Design review of a nanobody against a YdhG-like domain

The target is a YdhG-like domain-containing protein from the Terrabacteria group; the sequence shown may be one domain of it.

Target, numbered sequentially: MQSRAADVDAYLAEVPTERWPVLVALRDRCRAALPGYEEGMAHGMPSYARRGIVAVAWASQKRYVSLYVMEAEVVDGHREELAASGASVGKGCIRFAGPEKIDLALVDRLLRATATSATALC

Starting nanobody, numbered the same way: QVQLQESGGGLVQAGGSLRLSCAASAAISSFQAMGWYRQAPGKERAAAAAATSSGLTKAADSVKGRFTISRDNAKNTVYLQMNSLKPEDTAVYYCAAMGYNGTTYDYWGQGTQVTVSS

The two are predicted to dock like this:
């Protein structure tokens, strides 16, 4: 379900307690790796945008956690690692089969690659 | 190997209060999260409260407003303040910790019994 939460704090208040610690960790990793991005809600999802362009979003779904990395080259460069971690990878959309299946170290690498690519474009 | 040790359990009358402590053998700032779980007789272990390394906390709906988790990084200790206790809160309470890149609770204490008499 897409959330009607007004901000990420409200979004996290809606999640089940069992999922909550990992989703807070995911949020914290996004904030740390994407300095200069604005955190907000886009299409009912926690999102990180720079100059009005969303680069990363994530969502807690009923049966999976989705991570959207808008730069296709970043996803393509990590596709084999993502598949090996058990994630389902489509165009810019990564799905983990639950919060316990998230590879936070790999997520950190994706987020940092996103930030580096955006900085180089400046 | 990280070790967690609970204390503060015991027998208390309904309406009373208890404070549980969980001492960690490693700096609690290095854990992604710490939490309190409980297992009542004949029931599955369930989350009661959680705290993240960033200082956010959450309590399960069944204990919201009555239980408060807190952290003291200097003492490597996590607390569970339990107020307005009910007989339904009778359970073994476990402290648990999630490693830095962990997404599951891999470190558990041995548990402390809380018994709430009517």
């Amino acid at each position: 379900m897409q959330s009607r939460a007004a901000d990420v704090d409200a979004y996290l208040a809606e999640v089940p307690t069992e999922r909550w610690p990992v989703l807070v960790a995911l949020r914290d990793r996004c904030r740390a790796a994407l300095p200069g991005y604005e955190e907000g809600m886009a299409h009912g999802m926690p999102s990180y945008a720079r100059r009005g362009i969303v680069a990363v979003a994530w969502a807690s779904q009923k049966r999976y956690v989705s991570l959207y990395v808008m730069e296709a080259e970043v996803v393509d460069g990590h596709r084999e690692e993502l598949a090996a971690s058990g994630a389902s990878v489509g165009k810019g959309c990564i799905r983990f089969a639950g919060p316990e299946k998230i590879d936070l170290a790999l997520v950190d690498r994706l987020l940092r690659a996103t930030a580096t690519s955006a900085t180089a474009l400046c | 190997q990280v070790q967690l040790q609970e204390s503060g359990g015991g027998l208390v009358q309904a309406g009373g209060s208890l404070r549980l402590s969980c001492a960690a053998s490693a700096a609690i700032s290095s854990f992604q999260a710490m939490g309190w779980y409980r297992q009542a007789p004949g029931k599955e272990r369930a989350a009661a409260a959680a705290a993240t390394s960033s200082g956010l906390t959450k309590a399960a709906d069944s204990v919201k407003g009555r239980f408060t988790i807190s952290r003291d990084n200097a003492k490597n200790t996590v607390y569970l303040q339990m107020n307005s206790l009910k007989p339904e809160d009778t359970a073994v309470y476990y402290c648990a910790a999630m490693g830095y890149n962990g997404t599951t609770y891999d470190y558990w204490g041995q548990g402390t019994q809380v018994t709430v008499s009517s």

Every structure and every verdict on binding below was computed, not measured at the bench.

The first variant joined A33H + Y100V + Y105R, and the result was a large predicted loss, so the starting design stayed the incumbent. In the incumbent, A33 (CDR1) sat against the target's P21, Y105 (CDR3) grazed the same proline, and Y100 (CDR3) packed on the target's R29 and hydrogen-bonded to it through its own backbone. The variant's placement was not reliable enough to read new contacts. One possible factor is Y105R, which puts a charge beside a nonpolar proline.

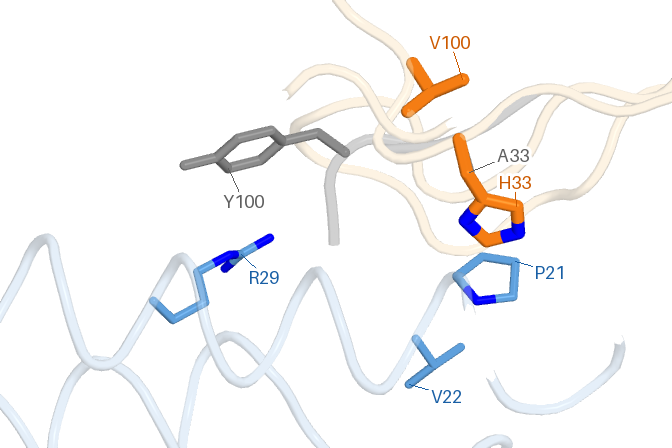
A33H and Y100V in orange over the old side chains in gray, laid onto the earlier design's pose, with target residues P21, V22 and R29 in blue. Here and below, any dashes link polar atoms that lie close in one sampled model; the text counts only contacts that most of the models share.

Q32K + A50M + T52W came next, and it too was predicted to be highly damaging; the incumbent stood. Q32 (CDR1) had packed on the target's A25, A50 (CDR2) on W20, and T52 (CDR2) on W20 and V24. Again no trustworthy placement emerged. Methionine and tryptophan are much larger than the alanine and threonine they replaced, so crowding around the target's W20 is a plausible but unconfirmed reason.

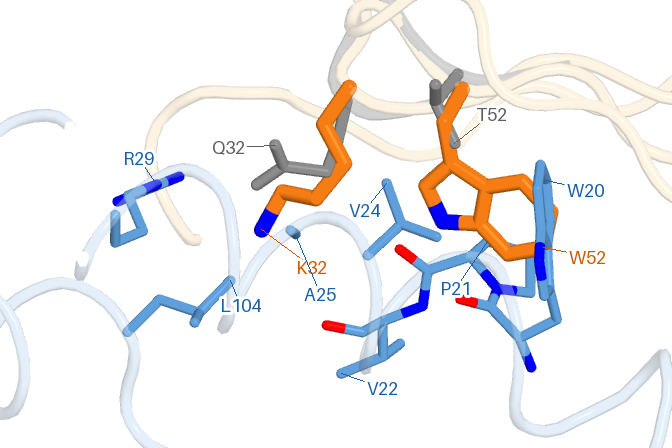
Q32K and T52W laid onto the earlier design's pose, near target residues W20, V24, A25 and R29.

The variant N101W + T103V left predicted affinity about level, and it was not carried forward. Both residues lie in CDR3. N101 had hydrogen-bonded to the target's R29; W101 instead packed on R29, L104, A105 and D108. V103 kept its predecessor's packing on V22, E100, I102 and L104 but lost the side-chain hydrogen bond to the backbone of E100. The wider aromatic contact and the lost polar one may have roughly cancelled.

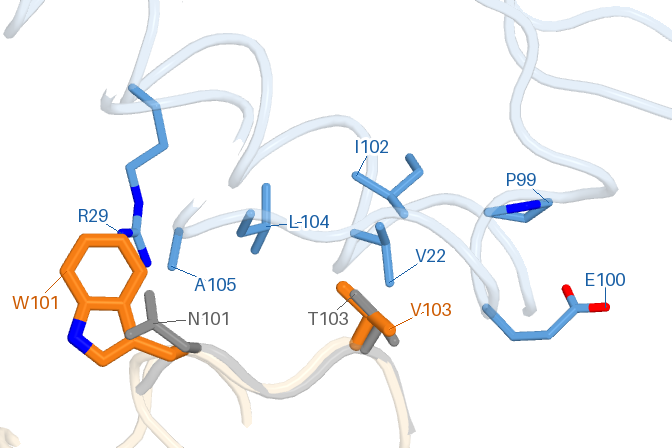
N101W and T103V beside target residues V22, R29, E100, I102, L104 and A105.

With Q32D + K58R + Y100W, predicted affinity was plainly lower, and the starting design remained the incumbent. D32 still touched the target's A25 and added a salt bridge with R29. K58 (CDR2) had hydrogen-bonded to the backbone of A13 and packed on T17 and W20; R58 bonded to the backbones of L12 and V15 and to T17, while still packing on W20. W100 kept both of Y100's contacts with R29. Elsewhere, N101 lost its hydrogen bond to R29, L56 its packing on V24 and T103 its packing on V22. The added polar contacts perhaps did not repay those losses.

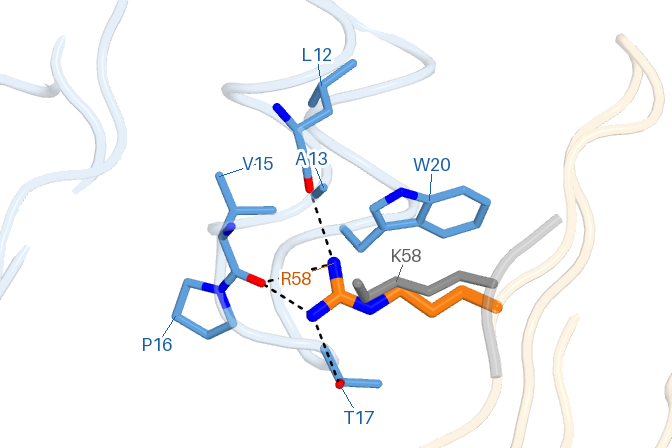
K58R among target residues L12, A13, V15, T17 and W20.

T52V + K58L + N101S brought a predicted gain, and this variant became the new incumbent. V52 kept the contact with the target's V24 but not W20. L58 gave up lysine's hydrogen bond and packed on L12, A13 and W20, while S101 only grazed R29 and L104. The whole pose shifted: Q32 reached V24, A47 (framework) reached W20 and L56 (CDR2) reached D9, but S54 lost its hydrogen bond to D28, and L56 left W20 and V24. Leucine's nonpolar side chain probably suits the largely nonpolar patch at L12, A13 and W20, though the three mutations were not separated.

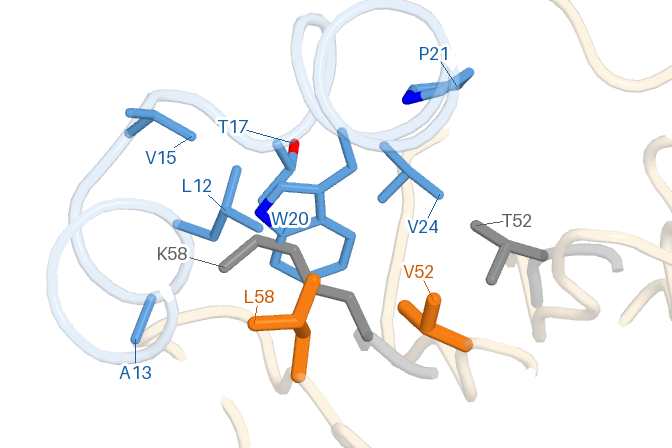
T52V and K58L with target residues L12, A13, W20 and V24.

Y100Q + T104I + Y105L was then tried on that incumbent, and the prediction was strongly unfavorable, so nothing was carried forward. Q100 merely grazed the target's R29, losing the backbone hydrogen bond, although S101 gained one of the same kind. I104 packed on P21 and V22, where T104 had made only slight contact, and L105 still packed on P21. M98 gained A25; Q32 lost V24. These contacts do not readily explain so large a drop.

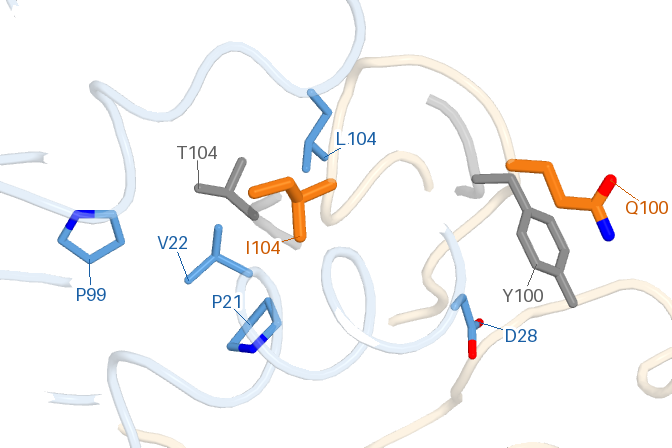
Y100Q and T104I near target residues P21, V22, D28, P99 and L104.

Two CDR2 mutations, S53D + L56T, made up the following variant; predicted affinity was far lower, and the incumbent held. Residue 53 had no steady contact with the target before or after. L56 had packed on the target's D9 and L12, whereas T56 made a hydrogen bond to D9 and left L12. A47 gained packing on T17. The smaller, more polar threonine likely gave up useful nonpolar contact, although S53D cannot be excluded as a contributor.

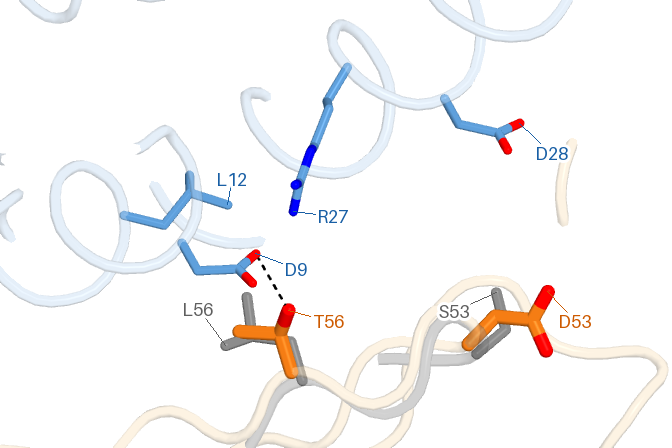
S53D and L56T alongside target residues D9, L12, R27 and D28.

L56F + Y100F + T104E was predicted to be severely damaging and was dropped. The incumbent's L56 packed on the target's D9 and L12, Y100 bonded to R29 through its backbone, and T104 brushed P21. The variant's modelled position was too uncertain to show what replaced these contacts. Glutamate's charge next to the nonpolar P21 may have hurt, but no single mutation can be blamed.

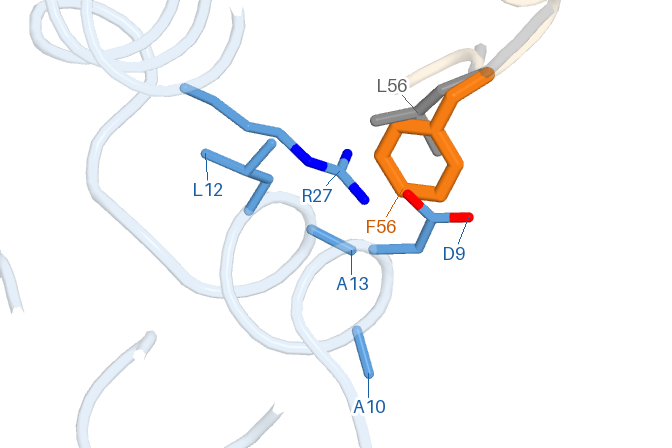
L56F laid onto the earlier design's pose, near target residues D9, L12, A13 and R27.

For L58F + Y100K, the outcome was another large predicted loss, and the incumbent was kept. L58 had packed on the target's L12, A13 and W20, and Y100 had bonded to R29 through its backbone. No dependable new contacts could be read. Phenylalanine is bulkier than leucine and may not fit the space at position 58, though Y100K confounds that reading.

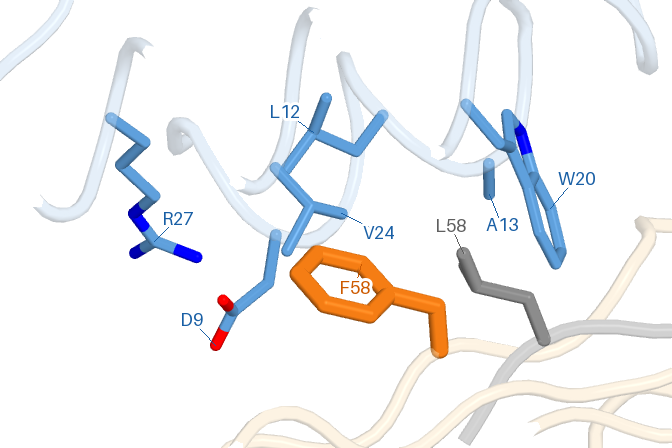
L58F facing target residues L12, A13, W20, V24 and R27.

Y100D + T103I fared no better: predicted affinity fell steeply, leaving the incumbent in place. T103 had packed on the target's V22 and L104 and shared a backbone-to-backbone hydrogen bond with V22; Y100 had its backbone bond to R29. The variant again lacked a reliable placement. An acidic residue near the positively charged R29 might look attractive, so simple charge matching does not account for this result.

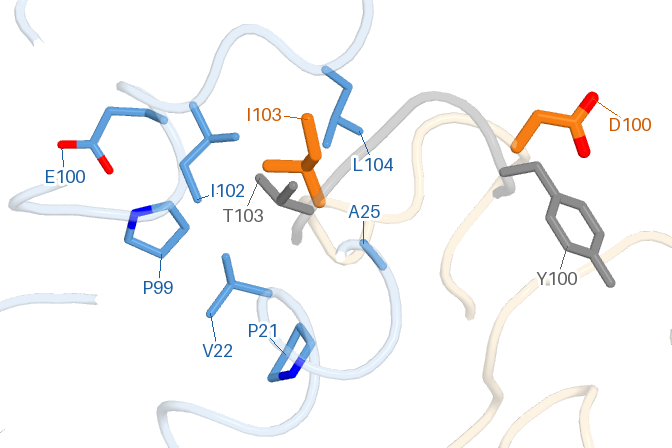
Y100D and T103I laid onto the earlier design's pose, with target residues P21, V22, E100, I102 and L104.

L58Y + S101N + G102N was also predicted to be very damaging, and the incumbent did not change. Y58 kept the target's L12 and W20, lost A13, and added V24 and a hydrogen bond to R27. N101 hydrogen-bonded to R29, while N102 still grazed L104 but no longer A25. Q32 gained a hydrogen bond to R29 and S54 one to D28, and Y100 packed on R29. Against this, Q32 left V24, and L56 left both D9 and L12. The new polar contacts may have been poor payment for the lost nonpolar packing.

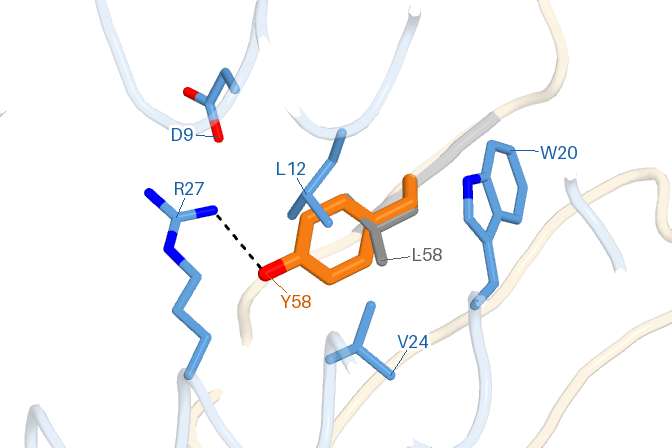
L58Y with the old binder laid onto the new pose, near target residues L12, W20, V24 and R27.

Three CDR3 mutations, S101W + G102S + Y105F, raised predicted affinity, and the variant became the new incumbent. W101 packed on the target's R29, L104, A105 and D108, where S101 had only grazed the first two. S102 brushed A25 and L104 just as glycine had, and F105 stayed packed on P21. A47 gained T17, K64 (framework) made a side-chain hydrogen bond to the backbone of A13, and M98 exchanged V24 for A25. Y100 lost its backbone bond to R29. Tryptophan's large surface is the likeliest contributor, but it was not tested alone.

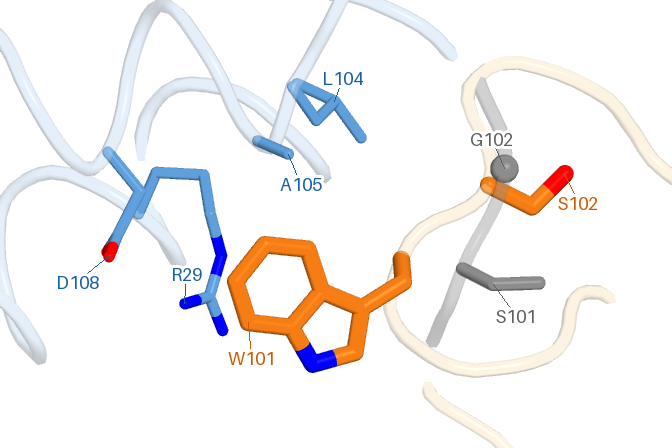
S101W and G102S beside target residues R29, L104, A105 and D108.

The variant L58V + Y100F + T103Y was predicted to be far weaker, and the incumbent stayed. In it, L58 had packed on the target's L12, A13 and W20, Y100 on D28, and T103 on V22, E100 and L104, with a side-chain hydrogen bond to the backbone of E100. The new placement could not be trusted. Tyrosine is much larger than threonine, so crowding at position 103 is possible.

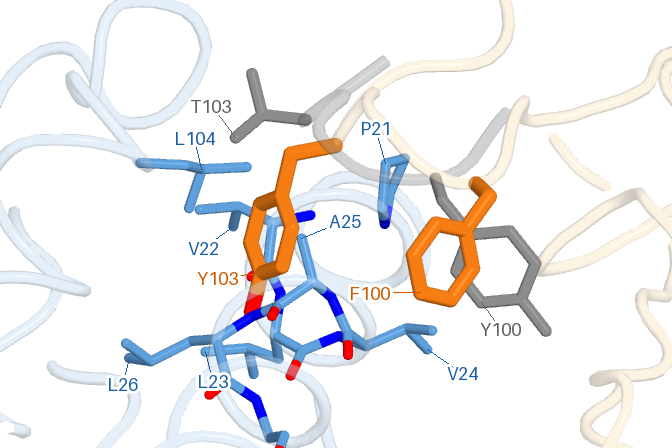
Y100F and T103Y laid onto the earlier design's pose, around target residues P21, V22, V24, A25 and L104.

L58I + T104A produced a steep predicted decline and was set aside. I58 kept packing on the target's W20 but lost L12 and A13. A104 brushed P21, as threonine had, without its light touch on E100, and Q32 lost V24. Isoleucine is as nonpolar as leucine and about the same size, so side-chain shape may matter at position 58; T104A remains a confounder.

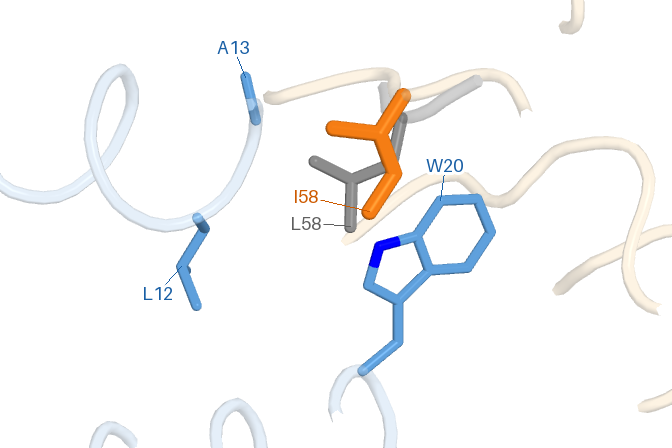
L58I with target residues L12, A13 and W20.

L56Y + S102G + F105L was predicted to be heavily damaging, so the incumbent was retained. Y56 packed on the target's L12 and R27 but left D9. G102 made the same faint contacts as serine, and L105 still packed on P21. S54 regained a hydrogen bond to D28, M98 reached V24 and Y100 packed on R29. Meanwhile Q32 lost V24, L58 lost A13, and K64 lost its bond to the backbone of A13. That weakened contact around A13 may have contributed.

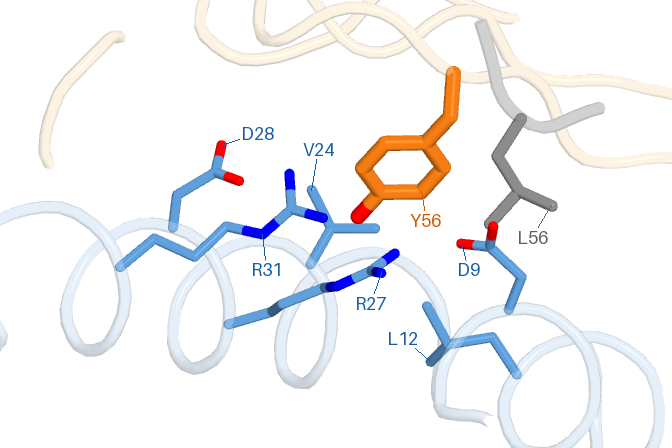
L56Y among target residues D9, L12, V24, R27 and D28.

Q32L + M98L gave a predicted gain, and the variant replaced the incumbent. L32 kept Q32's packing on the target's V24, A25 and D28. L98 (CDR3) stayed on P21 and exchanged A25 for V24. A nonpolar leucine probably suits V24 and A25 better than polar glutamine did, but the two mutations were not tested apart.

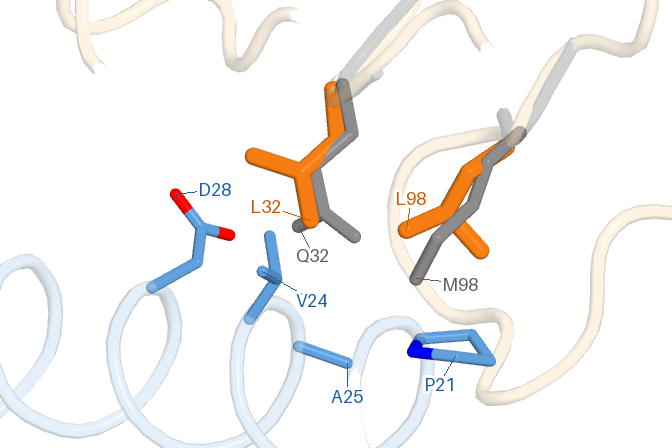
Q32L and M98L near target residues P21, V24, A25 and D28.

That last variant is the overall best, with a large predicted gain over the start. It carries Q32L + T52V + K58L + M98L + N101W + G102S + Y105F.

Final design: QVQLQESGGGLVQAGGSLRLSCAASAAISSFLAMGWYRQAPGKERAAAAAAVSSGLTLAADSVKGRFTISRDNAKNTVYLQMNSLKPEDTAVYYCAALGYWSTTFDYWGQGTQVTVSS

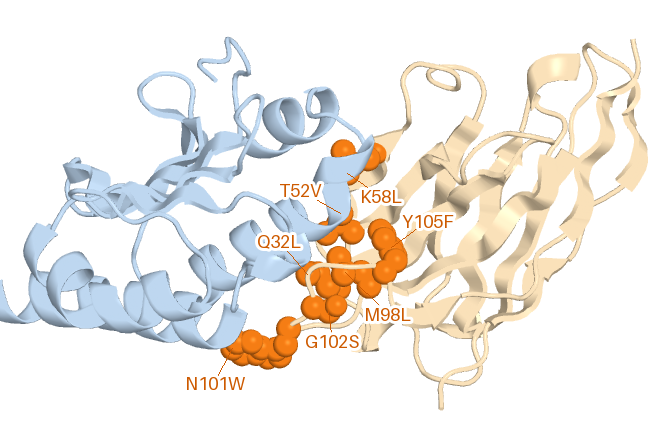
The whole final complex, with the target in pale blue, the binder in pale orange and the side chains that differ from the start as orange spheres.

The predictions favor a mostly nonpolar binder surface on this target. Leucine at binder positions 56 and 58 covers the target's D9, L12, A13 and W20. Every replacement tried for either leucine came with a large loss, always alongside other mutations. Leucine at 32 and 98, with valine at 52, lines P21, V24 and A25; lysine and aspartate at 32 both appeared in losing variants. A large aromatic at 101 suits the patch formed by R29, L104, A105 and D108, and phenylalanine at 105 suits P21.

Y100 and T104 are best left alone, since every variant that changed either one lost, though never in isolation and for reasons the contacts leave unclear. T103 is also best kept: valine came in a variant that broke even, while isoleucine and tyrosine came in losing ones. The predictions caution against trading nonpolar packing for extra hydrogen bonds or salt bridges, and against adding bulk at positions 50 and 52, where the evidence is a single combined variant.